The surface to cover on this bacterial DUF6285 domain-containing protein is mostly helical. It combines a patch of proline, tyrosine and arginines, a hydrophobic stretch of leucines and tryptophan, and a charged region toward the C-terminus.

Target sequence: MQDRPDSRELLATLGDYLEAELMPALEGPLNYRTRVALNLCRILEREVRLGNSFLLRERQRLCRLLGLGPEDLLPGALQDQVEDLNQQLATDLARDALPAGFETSAWDALMATTRDKLAIVRPGYDRYDAAEETR

Starting binder, a 90-residue design with three helices: MKLTKKEQGPLALYQFAQIESYFDDILDVVKEDGNLTEEDVEEMLEDVKEVVDKILKDNKLYSDKVKKKLKKFYKKYEKKVYELYKSKKN

Modelled complex:
Amino acid sequence: MQDRPDSRELLATLGDYLEAELMPALEGPLNYRTRVALNLCRILEREVRLGNSFLLRERQRLCRLLGLGPEDLLPGALQDQVEDLNQQLATDLARDALPAGFETSAWDALMATTRDKLAIVRPGYDRYDAAEETR
Amino acid sequence: MKLTKKEQGPLALYQFAQIESYFDDILDVVKEDGNLTEEDVEEMLEDVKEVVDKILKDNKLYSDKVKKKLKKFYKKYEKKVYELYKSKKN
Repeated sequence: MQDRPDSRELLATLGDYLEAELMPALEGPLNYRTRVALNLCRILEREVRLGNSFLLRERQRLCRLLGLGPEDLLPGALQDQVEDLNQQLATDLARDALPAGFETSAWDALMATTRDKLAIVRPGYDRYDAAEETR
Repeated sequence: MKLTKKEQGPLALYQFAQIESYFDDILDVVKEDGNLTEEDVEEMLEDVKEVVDKILKDNKLYSDKVKKKLKKFYKKYEKKVYELYKSKKN
């Protein structure tokens, strides 16, 4: 039996109401806050749709980076496994001597994960000056 | 848990993109609403400042250098918002 309406349908309906009915009826700061609420609904819909597959991709990238196979994963929920892998990456990156190419590979993996996060929070974002802040 | 300097770079990018989205919405309202007061603009900017302050407080992983740059980023956009507002008022 299929659950209906599911979370994506609920979020789409709320977003459609905010966009079509509430936002045009409001002005000033309340209009602004409604735009923010609409954006949050759209972000949450993308999270429900894409979030799990992006976590699986992140896990795969981290395992390749750290040289781990399925037998090395701690049992538990996908999100907890990814959190543990990121902790291990942070520990490895803190060492004084790193294998050749590891820093570049870590940067590439983290940037791929960041692109996935951007696809959820702000699709189409391509500004480089924000990244310069962290170098 | 504390991320290394290298991990902070990619993680900060999506945060800046998210904050920029809030500012872009303010700019759109300023462009579209001819009846805004200066107090309205201050109210909208304060909403973004609350988000930025929470990020800075809750995200202990950012270095002081990154936090300083985020504050400069906020001030740059705050100025851009006021400049657009004043140009609309003539």

All structures and outcomes here are computed, so nothing said about binding rests on an experiment. Each candidate makes substitutions in the incumbent, the best binder so far.

The first candidate is Phe16→Trp + Glu20→Asp + Leu36→Tyr + Leu70→Gln. Glu20 salt-bridges target Arg122 and hydrogen-bonds target Tyr125, Leu36 touches target Gly28, and the other two have no lasting contact. Should these be made, predicted recognition will deteriorate sharply. No reliable binding geometry emerges, so the contacts cannot identify a culprit.

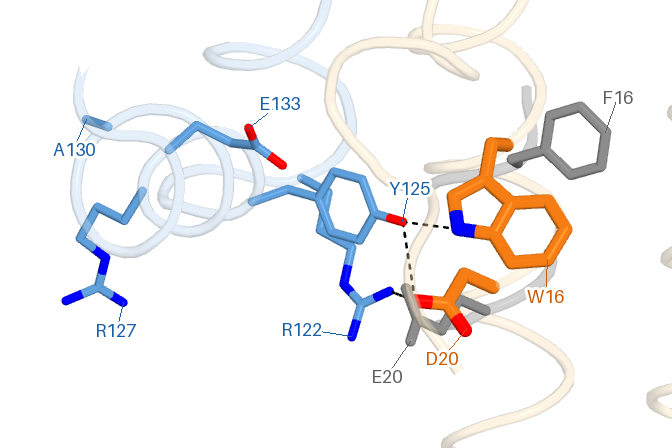
Glu20→Asp and Phe16→Trp near target Arg122, Tyr125 and Glu133, with old side chains gray, new ones orange and target residues blue. These views use one predicted model apiece and draw its polar contacts as dashes; the discussion ignores those that don't recur across predictions.

Glu43→Thr + Asp47→Gly + Lys69→Thr + Leu70→Ala replaces two helix 2 acids that pair with target Arg33, plus two helix 3 residues with little or no contact. What happens to predicted binding is that it goes down. None of the new residues holds a contact, and losing both salt bridges is the likely cost.

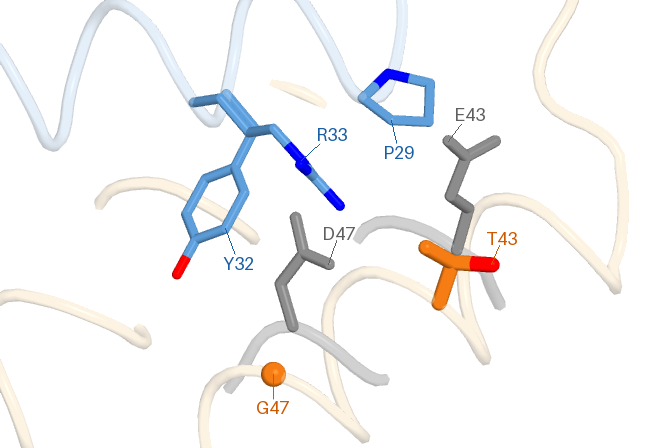
Glu43→Thr and Asp47→Gly beside target Pro29, Tyr32 and Arg33.

Next is Glu7→Ile + Tyr22→His. Glu7, in the N-terminal loop, lies against target Leu93 and Leu110 and hydrogen-bonds the target Ala90 backbone, while Tyr22 in helix 1 meets target Tyr32 and Val36. The pair seems favorable to modelled binding and becomes the incumbent. Ile7 keeps both leucine contacts, and His22 hydrogen-bonds target Tyr32. Removing a charge from a greasy patch may help, though neither substitution is tested alone.

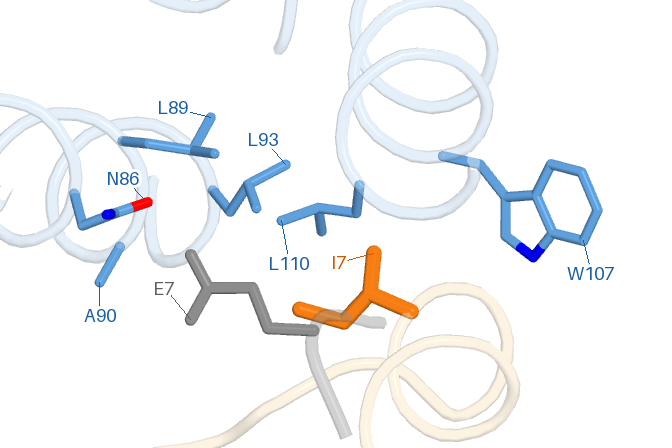
Glu7→Ile among target Ala90, Leu93 and Leu110.

Ile7→His + Asp47→Glu changes that leucine contact and an acid touching target Tyr32 and Arg33. With these made, recognition is expected to continue about unaltered, and the incumbent stays. His7 additionally reaches target Glu103 and Glu47 keeps the salt bridge, so the main interactions appear conserved.

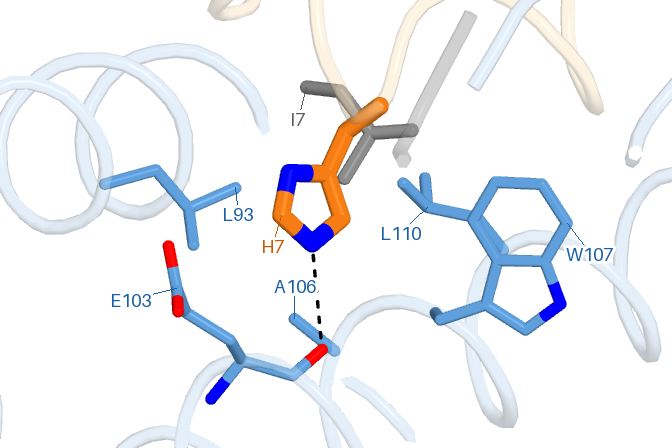
Ile7→His near target Leu93, Glu103 and Leu110.

In Met1→Gly + Ile7→His + Leu11→Val + Leu61→Asp, only Ile7 has firm contacts, with the same leucines; Leu11 grazes target Thr114. Predicted binding goes up, and all four are carried forward. His7 now also packs against target Glu103, Ala106 and Trp107 and hydrogen-bonds the Glu103 backbone. That fuller fit may explain the gain, but histidine brings no net benefit in the previous candidate, so the accompanying substitutions probably matter.

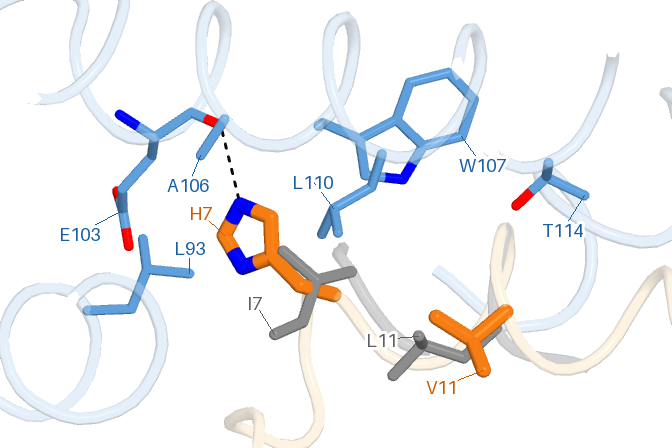
Ile7→His and Leu11→Val with target Glu103, Trp107, Leu110 and Thr114.

Ala17→Ile + Val48→Phe enlarges a helix 1 residue facing target Arg122 and Tyr125 and a helix 2 residue skimming target Tyr32. In the incumbent, this seems unfavorable to computed binding. Ile17 adds target Leu118, but binder His7 loses target Ala106 and Trp107, suggesting that the added bulk disturbs the fit elsewhere.

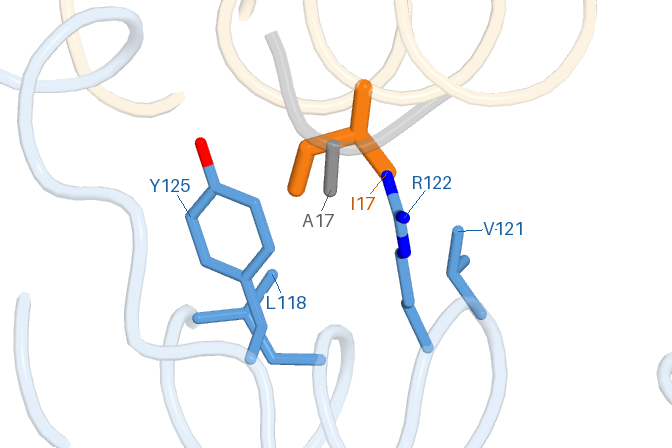
Ala17→Ile facing target Leu118, Arg122 and Tyr125.

Consider Met44→Phe + Lys65→Tyr. Met44 rests on target Pro29 and Tyr32, while Lys65 hydrogen-bonds the target backbone at Glu133 and Arg135. Should both be made, predicted recognition will fall steeply. The model finds no convincing complex; crowding and lost backbone bonds are possible causes.

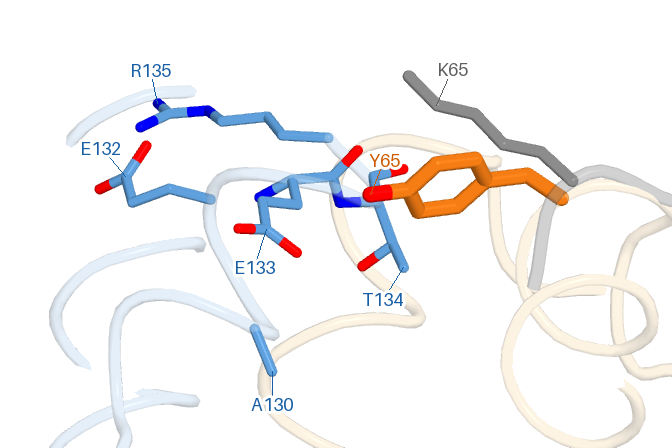
Lys65→Tyr laid onto the incumbent's pose near target Glu133, Thr134 and Arg135.

His7→Glu + Gln8→Ile alters the loop residue lodged among target Leu93, Glu103 and Trp107, along with a neighbour that has no steady partner. What happens to modelled binding is that it drops. Glu7 retains only target Leu110, plausibly because a carboxylate suits neither the hydrophobic patch nor nearby target Glu103.

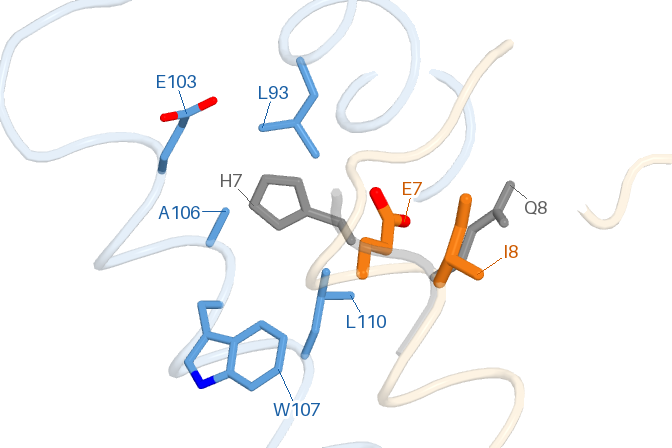
His7→Glu and Gln8→Ile near target Glu103, Trp107 and Leu110.

Gly1→Ala + Ala17→Glu + Ile26→Thr + Val66→Leu spans the interface. Gly1 brushes target Gln87, Ala17 faces target Arg122 and Tyr125, Ile26 meets target Tyr32, and Val66 meets target Thr134. The set seems strongly unfavorable to predicted binding. Without a dependable complex, placing a charge in alanine's small space is only a suspect.

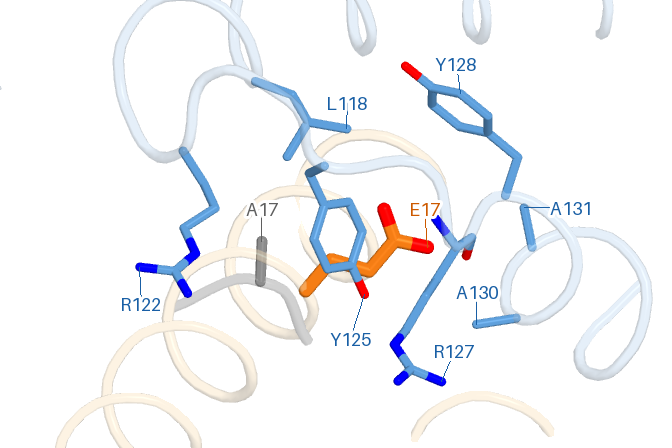
Ala17→Glu laid onto the incumbent's pose among target Leu118, Arg122 and Tyr125.

In Glu20→Asn + Glu43→Arg + Lys65→Arg + Tyr77→Phe, the acids pair with target Arg127 and Arg33 respectively, Lys65 holds the target's tail, and Tyr77 grazes target Arg127. Make these, and recognition is predicted to deteriorate. Asn20 touches target Tyr125, Arg43 keeps only target Pro29, and Arg65 keeps its bond to target Arg135. Lost charge pairing is the likely reason.

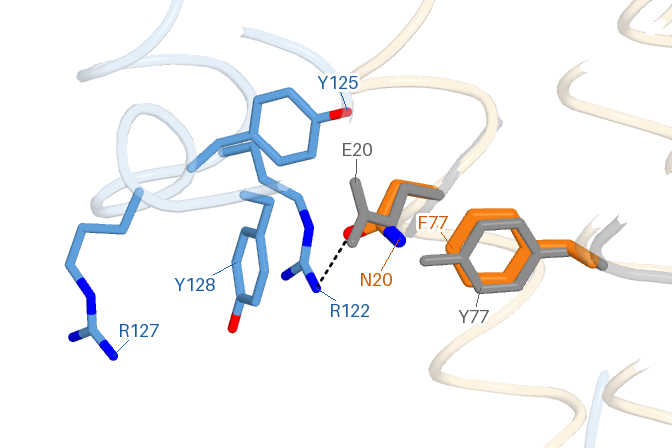
Glu20→Asn and Tyr77→Phe near target Arg122, Tyr125 and Arg127.

Ile26→Val + Lys88→Leu trims a side chain on target Tyr32 and replaces a helix 3 lysine outside the interface. Computed binding goes up, making this the incumbent. Val26 still touches target Tyr32 and Leu88 has no steady partner, so the contacts do not explain the gain.

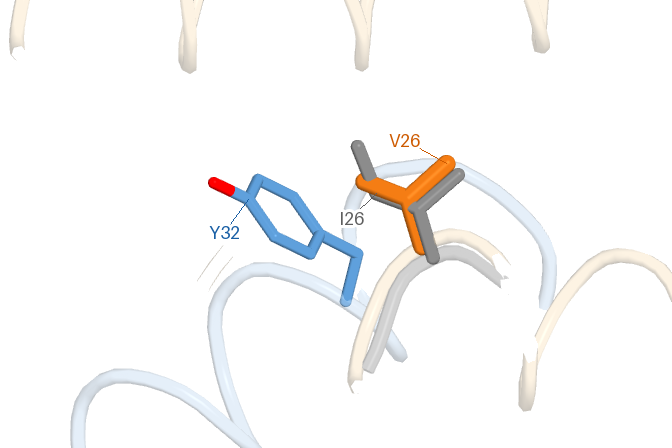
Ile26→Val against target Tyr32.

Lys2→Tyr + Glu43→Gln changes a loop residue brushing target Ala90 and an acid paired with target Arg33. This seems unfavorable to predicted binding. Tyr2 remains marginal, while Gln43 keeps target Pro29 but loses the salt bridge. Glutamine is about glutamate's size, which points to charge as the important property.

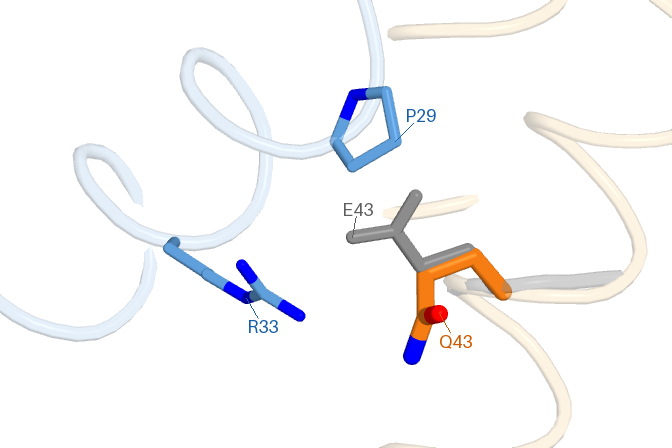
Glu43→Gln beside target Pro29 and Arg33.

With Leu13→Tyr + Glu32→Val, the old leucine sits among target Met111, Thr114, Tyr128, Ala130 and Ala131, and the acid pairs with target Arg35. Should these be made, modelled recognition will weaken. Tyr13 gains hydrogen bonds to the target backbone at Arg127 and Tyr128 but leaves the alanines, and Val32 cannot form a salt bridge. The losses apparently outweigh the new bonds.

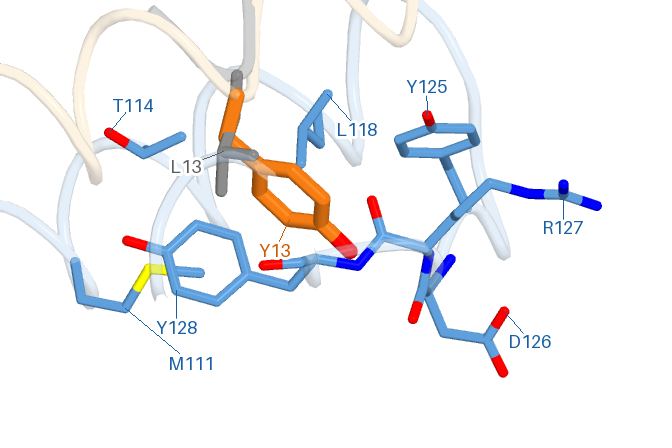
Leu13→Tyr among target Met111, Leu118, Arg127 and Tyr128.

His22→Pro + Asp47→Glu involves the histidine on target Tyr32 and Val36 and the aspartate paired with target Arg33. Predicted binding goes down a long way. Glu47 keeps its bridge, whereas Pro22 loses the hydrogen bond and the valine contact. Since Glu47 is tolerated elsewhere, proline distorting helix 1 is the probable cause.

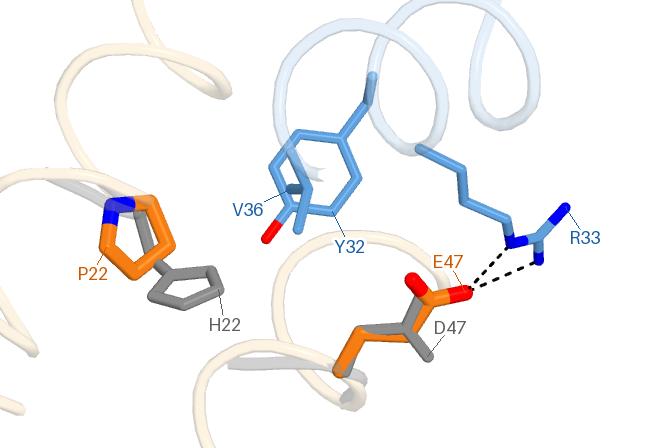
Asp47→Glu and His22→Pro around target Tyr32, Arg33 and Val36.

Leu13→Met + Glu32→Asp + Met44→Leu + Val48→Ala revisits the leucine beside target Met111, the partner of target Arg35, and two residues near target Tyr32. It seems highly unfavorable to computed binding. Met13 retains only target Met111 and Tyr128, while the others keep their contacts. Poorer packing at binder position 13 may contribute, as may changes within the binder's core.

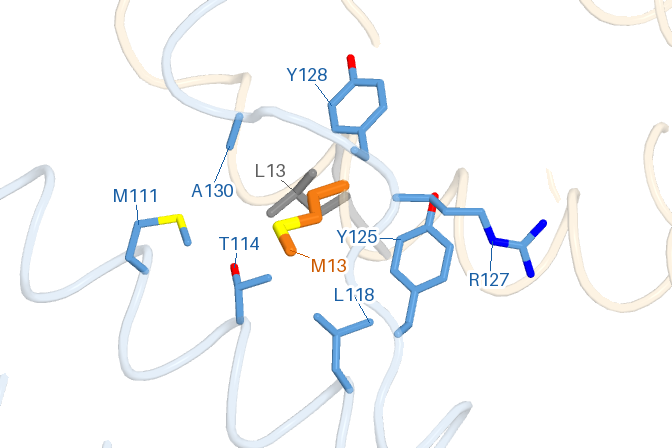
Leu13→Met near target Met111, Thr114, Tyr128 and Ala130.

Asp40→Gln + Val66→Ile changes residues resting on target Pro29 and Thr134 respectively. Should both be made, predicted recognition will stay much the same, so neither is kept. Both contacts persist, suggesting some room for larger side chains.

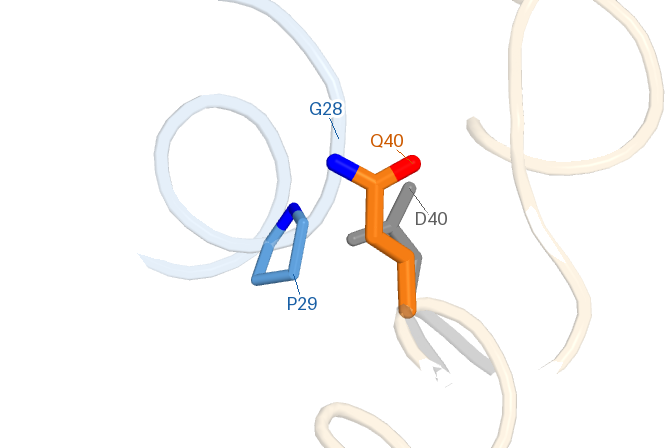
Asp40→Gln beside target Gly28 and Pro29.

Asp47→Glu + Phe73→Leu lengthens the acid on target Arg33 and shrinks a helix 3 residue with no steady contact. Modelled binding essentially stays put, as does the incumbent. Glu47 again preserves the salt bridge, so charge appears to matter more than length here.

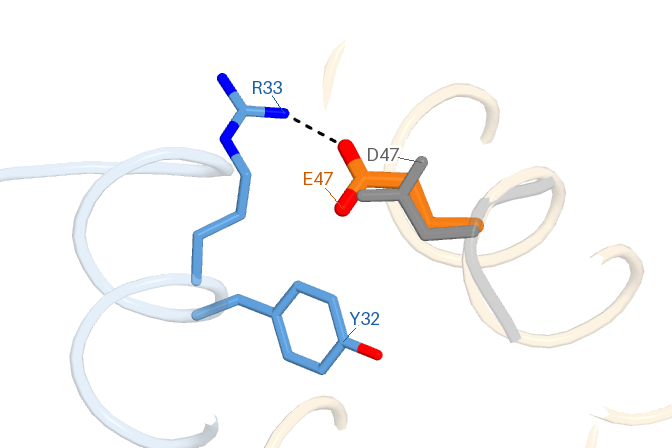
Asp47→Glu beside target Tyr32 and Arg33.

In Glu20→Arg + Lys65→Ser, the glutamate bridges target Arg122 and Arg127, and the lysine contacts target Glu133 and Thr134. The pair seems unfavorable to predicted binding. Arg20 lies against target Tyr125 and Tyr128 with neither bridge, and Ser65 loses hold of the tail. Either loss could account for the decline.

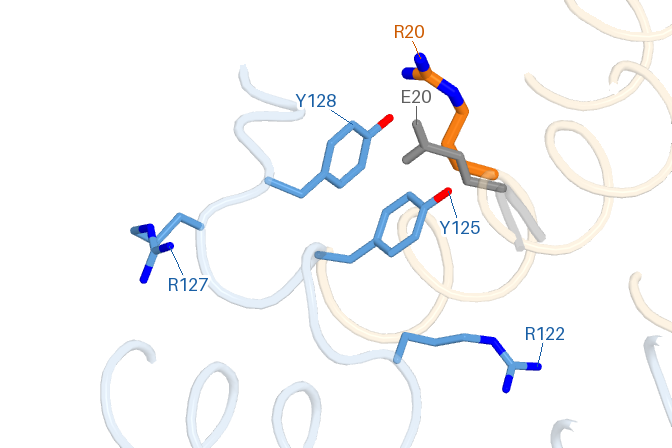
Glu20→Arg among target Arg122, Tyr125, Arg127 and Tyr128.

Pro10→Arg + Asp40→Asn replaces a helix 1 proline nestled among target Trp107, Leu110, Met111 and Ala131, and the aspartate on target Pro29. With these made, recognition is expected to deteriorate severely. Arg10 keeps only target Met111 and the binder shifts, while Asn40 holds its contact. A long, charged side chain probably cannot fit this hydrophobic site.

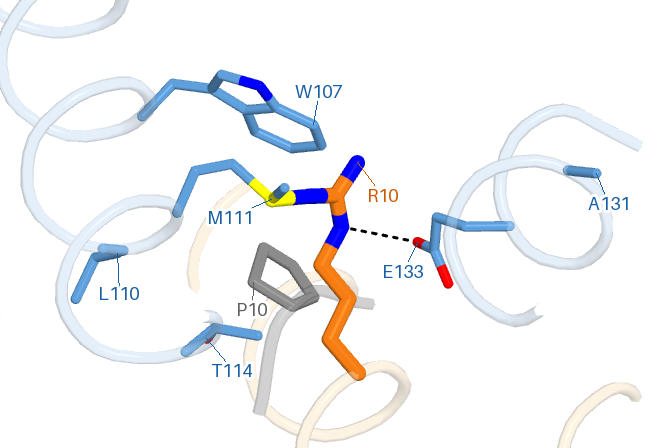
Pro10→Arg among target Trp107, Leu110, Met111 and Ala131.

The best design overall carries Met1→Gly + Glu7→His + Leu11→Val + Tyr22→His + Ile26→Val + Leu61→Asp + Lys88→Leu. Its interface is modelled with confidence, and it is predicted to bind far better than the start.

Its sequence: GKLTKKHQGPVALYQFAQIESHFDDVLDVVKEDGNLTEEDVEEMLEDVKEVVDKILKDNKDYSDKVKKKLKKFYKKYEKKVYELYKSLKN

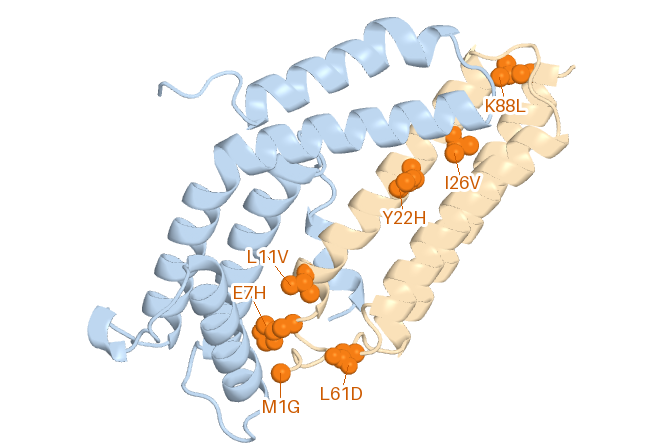
The final complex, with the target pale blue, the binder pale orange and side chains that differ from the start as orange spheres.

For this target, the predictions favor acids opposite its arginines: binder Glu20 and Asp24 at target Arg122, with Glu20 also reaching target Arg127; binder Asp28 and Glu32 at target Arg35; and binder Glu43 plus either acid at position 47 at target Arg33. On the hydrophobic stretch they favor binder His7, Pro10 and Leu13, followed by a small Ala17. Binder His22, Val26 and Met44 surround target Tyr32, while binder Lys65 and Lys69 hold the target's tail.

Because every candidate combines substitutions, these individual preferences remain inferences. With that caveat, the predictions argue against neutralizing or reversing the arginine-facing acids, putting charge at binder positions 7 or 10, enlarging position 17, or placing proline in the middle of helix 1.